# Side-chain changes in a minibinder against a STAS/SEC14 domain-containing protein

The surface covered by the binder consisted of two helices and a neighbouring loop of the target, a STAS/SEC14 domain-containing protein from Parvularculaceae. The helices presented largely nonpolar side chains, with acidic ones in and beside the loop. Nothing here was measured: all structures and effects are computed predictions.

Target sequence: MAEAAQLQIQDDIARAFSVKAQRTFYRENNQVYAIVGANPELKVVSDVWFDRFDTQQEFQDVLKYILSLFHTGRYRYWLADLRFLKSEFGDSEHWLVNTLVPAIVGAGLQREAVVLPDTSSCDDVKKMYSTATHALEVLADEKIRGFHDIALARRWLLEGETP

Starting binder sequence: SNYNDYLVYTLKQAKNLKTPEEFDKKMKEVIEEAKKSGKKEHIKMSQDFRAEGLKYIKKNGEKDIKKVLYYLLFYFLKQ

Co-folded model of the target and the binder:
Amino acid sequence: MAEAAQLQIQDDIARAFSVKAQRTFYRENNQVYAIVGANPELKVVSDVWFDRFDTQQEFQDVLKYILSLFHTGRYRYWLADLRFLKSEFGDSEHWLVNTLVPAIVGAGLQREAVVLPDTSSCDDVKKMYSTATHALEVLADEKIRGFHDIALARRWLLEGETP
Amino acid sequence: SNYNDYLVYTLKQAKNLKTPEEFDKKMKEVIEEAKKSGKKEHIKMSQDFRAEGLKYIKKNGEKDIKKVLYYLLFYFLKQ
Repeated sequence: MAEAAQLQIQDDIARAFSVKAQRTFYRENNQVYAIVGANPELKVVSDVWFDRFDTQQEFQDVLKYILSLFHTGRYRYWLADLRFLKSEFGDSEHWLVNTLVPAIVGAGLQREAVVLPDTSSCDDVKKMYSTATHALEVLADEKIRGFHDIALARRWLLEGETP
Repeated sequence: SNYNDYLVYTLKQAKNLKTPEEFDKKMKEVIEEAKKSGKKEHIKMSQDFRAEGLKYIKKNGEKDIKKVLYYLLFYFLKQ
């Protein structure tokens, strides 16, 4: 975990996309809540979330960092792993839709894959993210798509094929 | 859930609309469909969806229906 000076808590995303951790985000008590990884050869930026963020600034800090990576011109694909996230959007949804996402699209984003929990859990937060992702598939002209299977997410993200 | 599935369905009906007038007309059709189904939750959501959308359009002078639909998505997700 501490090897290579990165705090990768989730191994399957790093393995599937060959991403290297670029920045680890900490909330109070030195708790990791997100890790942003990248692979410039595949042109992929990844974010994996753990448990919760405590403030809207913490949520926005991660997304602003992702935008900074896209601004380098080296990335086209975005993989968001929401399987372990327990926080709601809070008050950042309008900023996300009206400011952040348009800026990333303007910086060259072609596709975003969202990895969702594959359970029919009664967890309201997981249902909210699943519903939001499916609605965004409808509204975002197929630039965003949700997946339960990482291999299918990788194929669509990198190749654009319909499964 | 029926609520979340119907929210996505309702957004899908409106996703390609270009004007507030088209939005209002389409939502009236969706409401009539819901009334014929007899499903009280669908009737209420479709009525609220139209009312909140028109209120947002009027309050903000918003003519971009996609932005109206994003607003409605998050409004109903928080309900």

The 79-residue binder met this surface mainly through its first and fourth helices; all residues cited with numbers above 79 belong to the target. Each mutant was built on and compared with the reference, the best design up to that point.

## 1. N4F+Y71W+K78R

When N4F+Y71W+K78R was evaluated, it was predicted to bind far more weakly than the reference. The binder's Asn4 had hydrogen-bonded to Thr131, which phenylalanine's side chain cannot do, while Tyr71 had no lasting contact. Lys78 had bonded to the Gly90 backbone and formed salt bridges with Asp91 and Glu93. Arginine preserved the charge, but the mutant could not be placed reliably and no single change could be blamed.

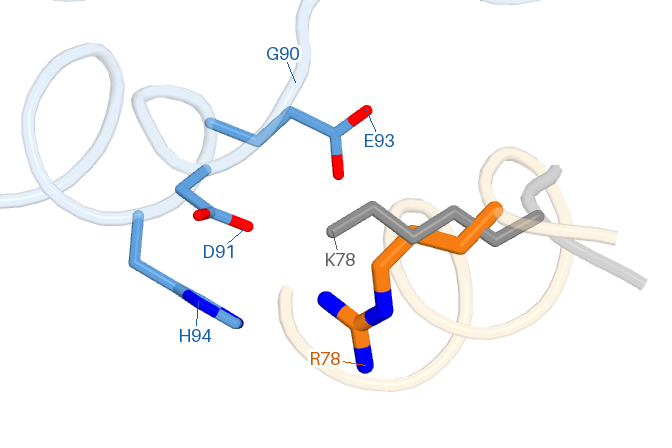
K78R near the target's Gly90, Asp91 and Glu93, with the old side chain gray, the new one orange and target residues blue. The close-ups each come from a single predicted structure, whose polar contacts are dashed; the discussion ignores those that don't recur across predictions.

## 2. K78M

In short, K78M likely worsened binding. Methionine, similar in length to lysine but uncharged, merely rested against Gly90. Losing the backbone hydrogen bond and both salt bridges probably explained the decline.

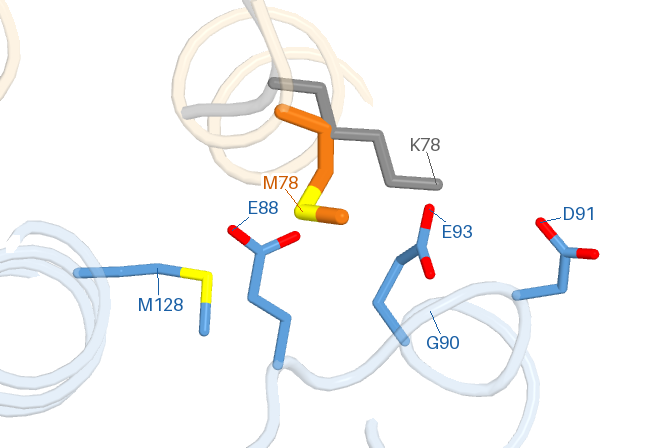
K78M beside the target's Gly90, Asp91 and Glu93.

## 3. K67L+F74H

For K67L+F74H, the modelled interface bound far worse. Lys67 had only grazed Asn98, whereas Phe74 had lain against Phe89, Glu93 and Val97. A more polar histidine may have suited this largely hydrophobic patch poorly, though no dependable complex emerged and the changes were not separated.

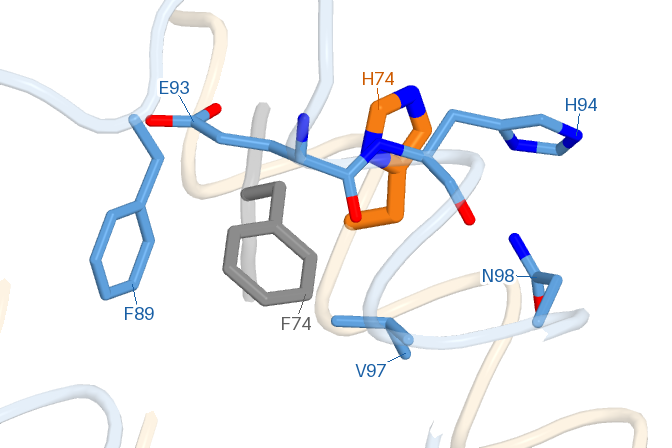
F74H with the target's Phe89, Glu93 and Val97.

## 4. L69I+K78L

The computed verdict on L69I+K78L was a large loss, with the binder's placement left uncertain. Leucine could not replace the polar bonds of Lys78, and isoleucine altered the shape of the side chain that had met Leu139. Either could have contributed.

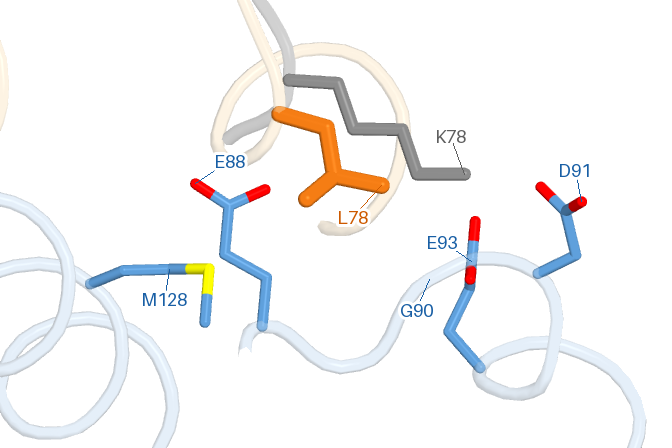
K78L, laid onto the earlier design's pose, near the target's Gly90, Asp91 and Glu93.

## 5. L73I

L73I was expected to lower affinity for the target. Isoleucine in the fourth helix kept leucine's contact with Ala135 and added Leu139, while the binder's Leu11 also reached Ala135. These added contacts did not explain the loss.

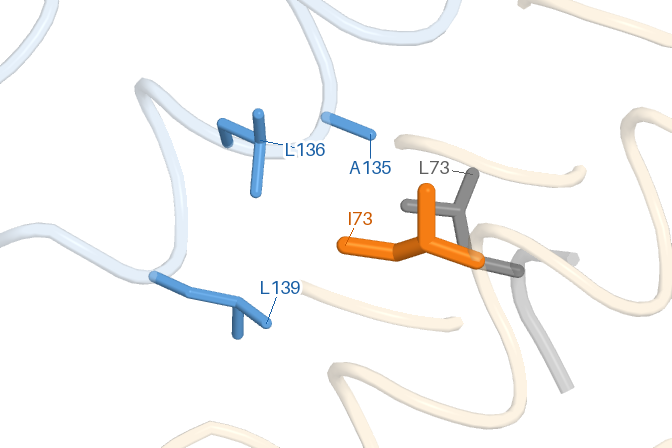
L73I against the target's Ala135, Leu136 and Leu139.

## 6. N4D+L77A

With N4D+L77A adopted, the target was predicted to be held more tightly, and this mutant became the reference. Asp4 retained the hydrogen bond to Thr131. Ala77 still touched Thr131 and Ala132 but gave up Met128. The binder's Leu11 gained Ala135, Leu73 gained Ala132, and Lys15 exchanged Val138 for a salt bridge with Asp141. The smaller alanine may have let the helices settle closer, although its effect was not separated from that of Asp4.

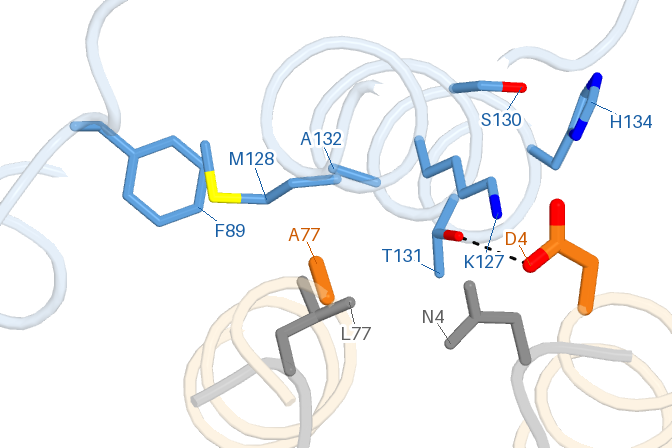
L77A and N4D near the target's Met128, Thr131 and Ala132.

## 7. L69F

On evaluation, L69F was predicted to bind far more weakly than the reference and had no trustworthy binding position. Leu69 had packed against the target's Leu139. Phenylalanine is also hydrophobic, so the problem was probably its larger, flatter shape.

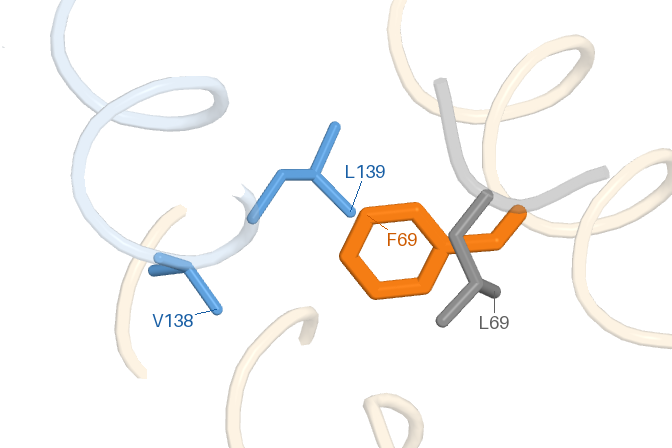
L69F beside the target's Val138 and Leu139.

## 8. L73I

For L73I, now alongside Asp4 and Ala77, the short answer was likely better binding, and it was carried forward. Both leucine and isoleucine contacted Ala132, Ala135, Leu136 and Leu139, and the binder's Leu11 lost Leu139, so the contacts did not account for the gain. The same change had been unfavorable in the starting binder; perhaps isoleucine's branch near the backbone fitted only once neighbouring position 77 was smaller.

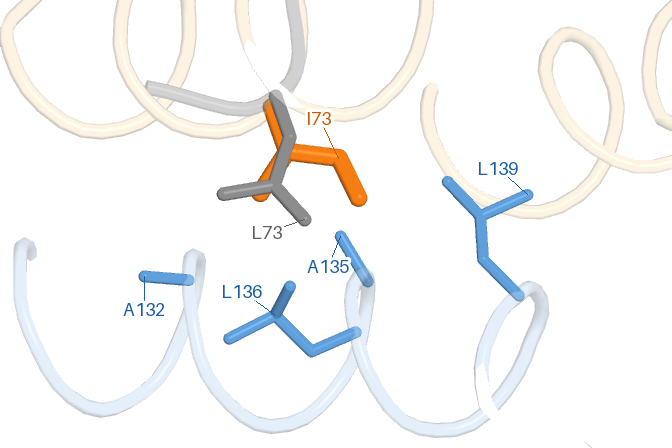
L73I among the target's Ala132, Ala135, Leu136 and Leu139.

## 9. Y3H+L11I+I73T

The Y3H+L11I+I73T interface bound far worse in the prediction. Position 3 lost its faint contact with Thr131, and position 11 shifted from Ala135 to Val138 and Leu139. Thr73 lost Leu139 and brought a hydroxyl into nonpolar surroundings, a plausible cost, though one not tested alone.

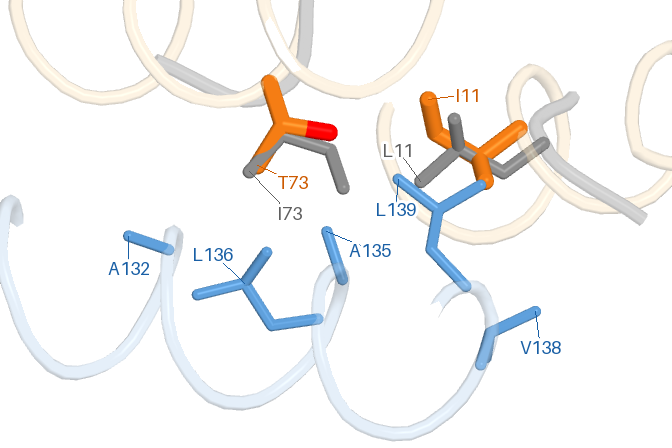
I73T and L11I near the target's Ala135, Val138 and Leu139.

## 10. K15Y+F74Y+A77L

For K15Y+F74Y+A77L, the predicted verdict was a heavy loss, and no reliable arrangement was found. Tyrosine replaced Lys15, which in this reference bonded to the Val138 backbone. Tyr74 added a hydroxyl to the ring lying against Phe89, Glu93, Leu96 and Val97, and Leu77 restored bulk opposite Met128, Thr131 and Ala132. Their individual effects could not be distinguished.

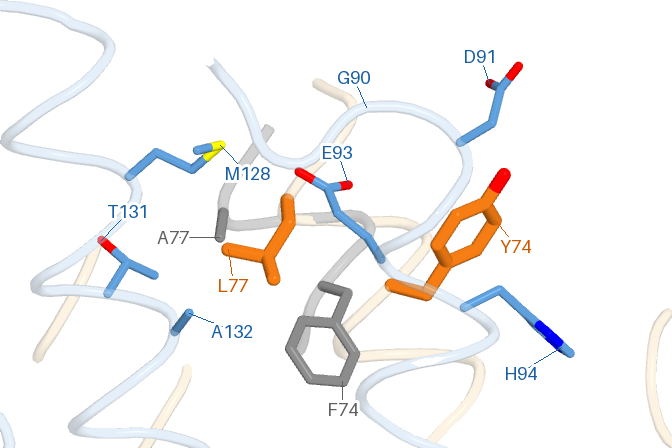
F74Y and A77L near the target's Glu93, Met128, Thr131 and Ala132.

## 11. Y56N

Y56N was expected to leave affinity about the same, and the reference was retained. Tyr56, in the third helix, had hydrogen-bonded to His94 and Asn98, whereas the shorter asparagine made no persistent contact. Those bonds apparently added little, perhaps because water could replace them.

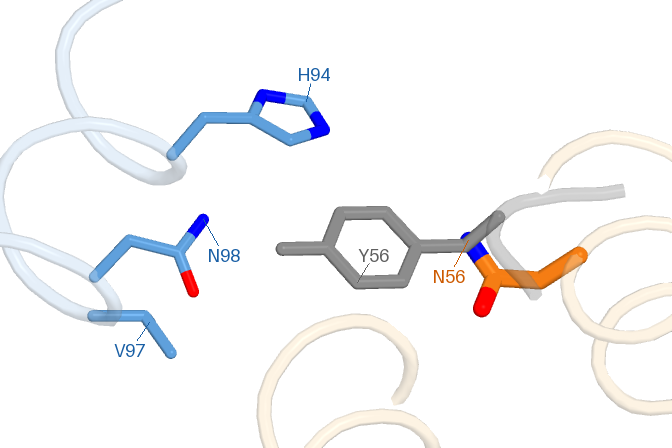
Y56N near the target's His94 and Asn98.

## 12. V8D

Had V8D been adopted, the target would have been held far more weakly, according to the prediction. Aspartate in the first helix kept valine's contact with Val138 and gained a hydrogen bond to His134, but the binder's Leu7 lost Ala135 and Phe74 exchanged Leu96 for Ala132. The new bond probably could not repay the cost of placing a charge against a nonpolar surface.

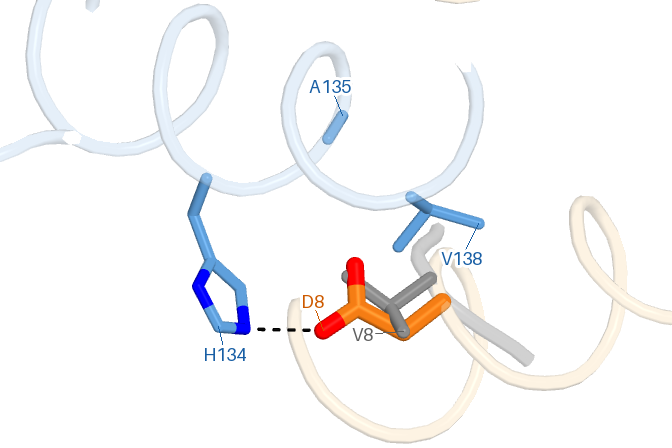
V8D beside the target's His134, Ala135 and Val138.

## 13. K59E+I73L+A77L

Once evaluated, K59E+I73L+A77L was predicted to bind more weakly than the reference. Position 59 had no stable target contact with either charge. Leu77 touched the same residues as alanine, but Leu73 lost Ala132 and Leu139, and the binder's Leu7 and Leu11 lost Ala135. This was consistent with bulk at position 77 holding the helices apart, without proving it.

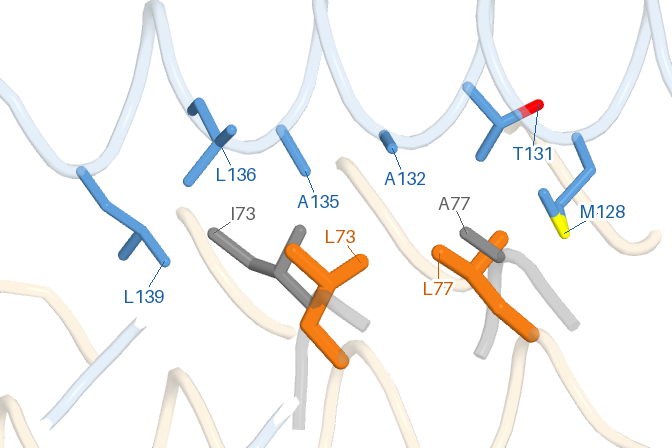
I73L and A77L along the target's Met128, Ala132, Ala135 and Leu139.

## 14. E62H+I73L+K78Q

In brief, E62H+I73L+K78Q likely made binding much worse. His62 turned a marginal contact with Asn98 into a hydrogen bond, and Leu73 kept isoleucine's partners. Gln78 hydrogen-bonded to Glu93 and the backbones of Phe89 and Gly90, but lacked lysine's salt bridges. Neutral bonds seemed a poor substitute for charge, although the return to Leu73 probably contributed too.

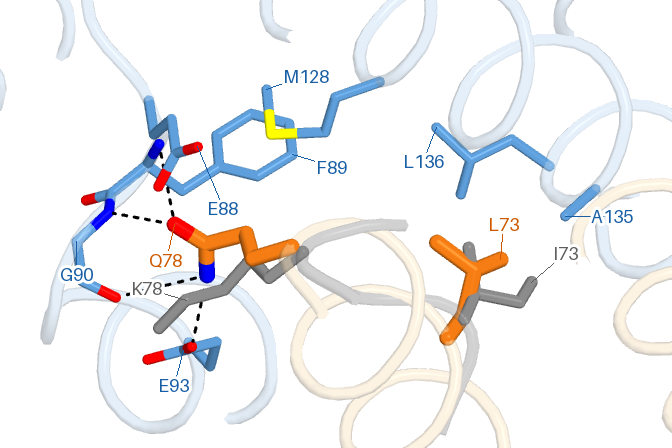
K78Q and I73L near the target's Phe89, Gly90, Glu93 and Ala135.

## 15. V8W+F74S

For V8W+F74S, the computed interface bound far worse and its geometry was unresolved. Tryptophan may have crowded Val138, where the compact Val8 had rested. Serine removed the ring that had covered Phe89, Leu96 and Val97. Either change could have been responsible.

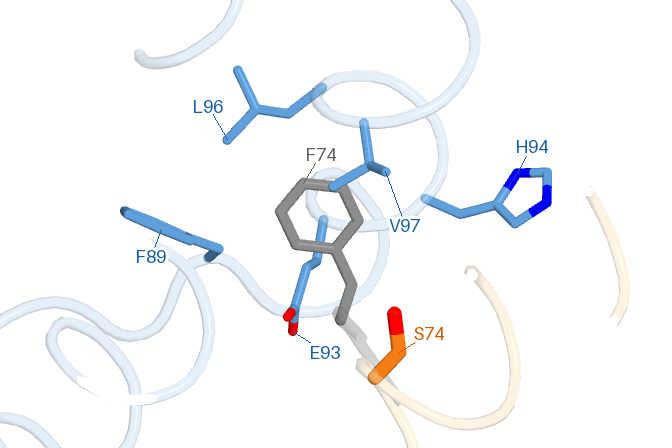
F74S opposite the target's Phe89, Leu96 and Val97.

## 16. Y3R+L11I+A77R

The modelled verdict on Y3R+L11I+A77R was a large loss, without a credible docked position. Tyr3 had only brushed Thr131, and Leu11 had met Ala135. Arg77 put a long, charged side chain where alanine had fitted against Met128, Thr131 and Ala132, a plausible but unconfirmed cause.

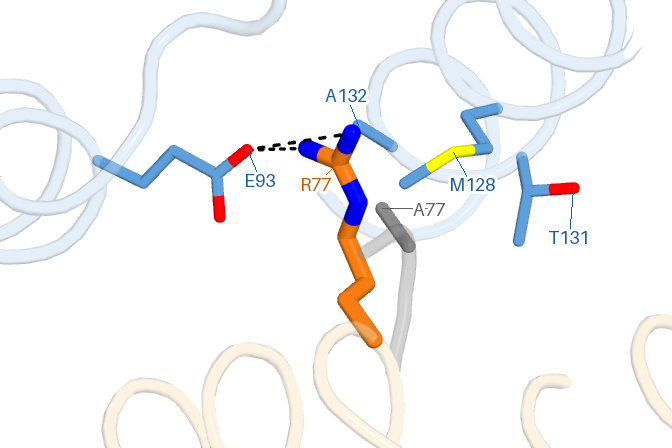
A77R facing the target's Met128, Thr131 and Ala132.

## 17. V8I+N60H+F74Y

V8I+N60H+F74Y was expected to raise affinity and became the reference. Ile8 kept the nonpolar contact with Val138, His60 packed against His94 where asparagine had scarcely reached, and Tyr74 retained phenylalanine's partners. Fuller packing may have helped, but no change was isolated. Tyr74 was evidently tolerated here, despite its presence in mutant 10.

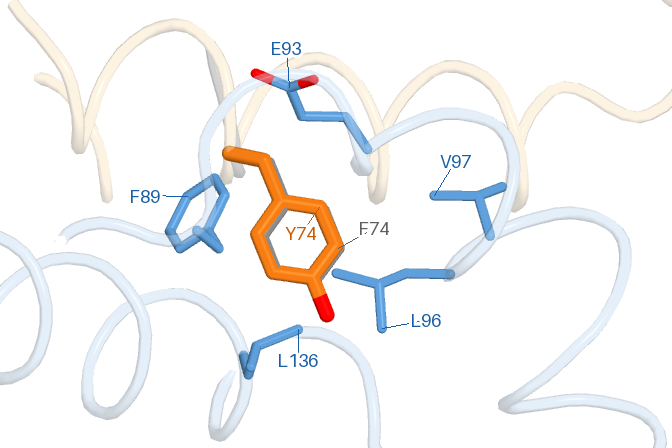
F74Y against the target's Phe89, Glu93, Leu96 and Val97.

## What the target wanted from a binder

The best design, N4D+V8I+N60H+L73I+F74Y+L77A, was predicted to bind far better than the starting binder, with a confidently modelled interface.

Final binder sequence: SNYDDYLIYTLKQAKNLKTPEEFDKKMKEVIEEAKKSGKKEHIKMSQDFRAEGLKYIKKHGEKDIKKVLYYLIYYFAKQ

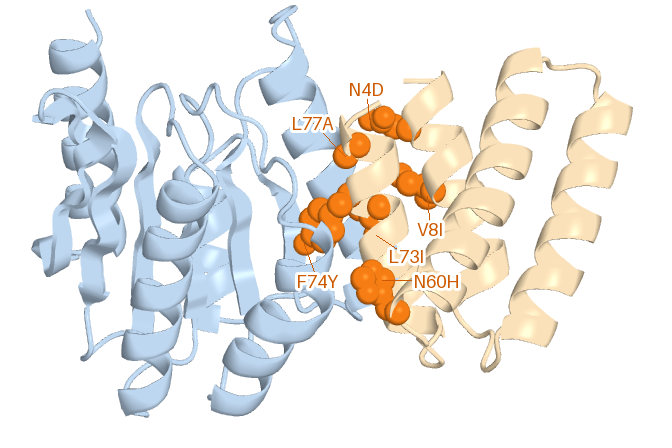
The final complex, with the target pale blue, the binder pale orange and side chains differing from the start as orange spheres.

The binder's fourth helix carried most of the interface. The predictions favored Lys78 against the acidic Asp91 and Glu93, a phenylalanine or tyrosine ring at position 74 over Phe89 and Val97, and Leu69 against Leu139, which the untested Lys66 and Tyr70 also contacted. They favored Ile73 against Ala132, Ala135, Leu136 and Leu139, but only alongside Asp4 and Ala77. In the first helix, the favored designs paired a hydrogen-bonding residue at position 4 with Thr131, valine or isoleucine at position 8 with Val138, and Leu11 with Ala135. The hydrogen bonds of Tyr56 appeared dispensable.

The clearest things to avoid, each predicted from a single change, were aspartate at position 8, phenylalanine at 69 and loss of the charge at 78. Combined changes argued less firmly against bulk at 77, threonine at 73, histidine or serine at 74, and even arginine at 78. Overall, the predictions favored closely fitted nonpolar side chains along the target's helices and a lysine at its acidic loop.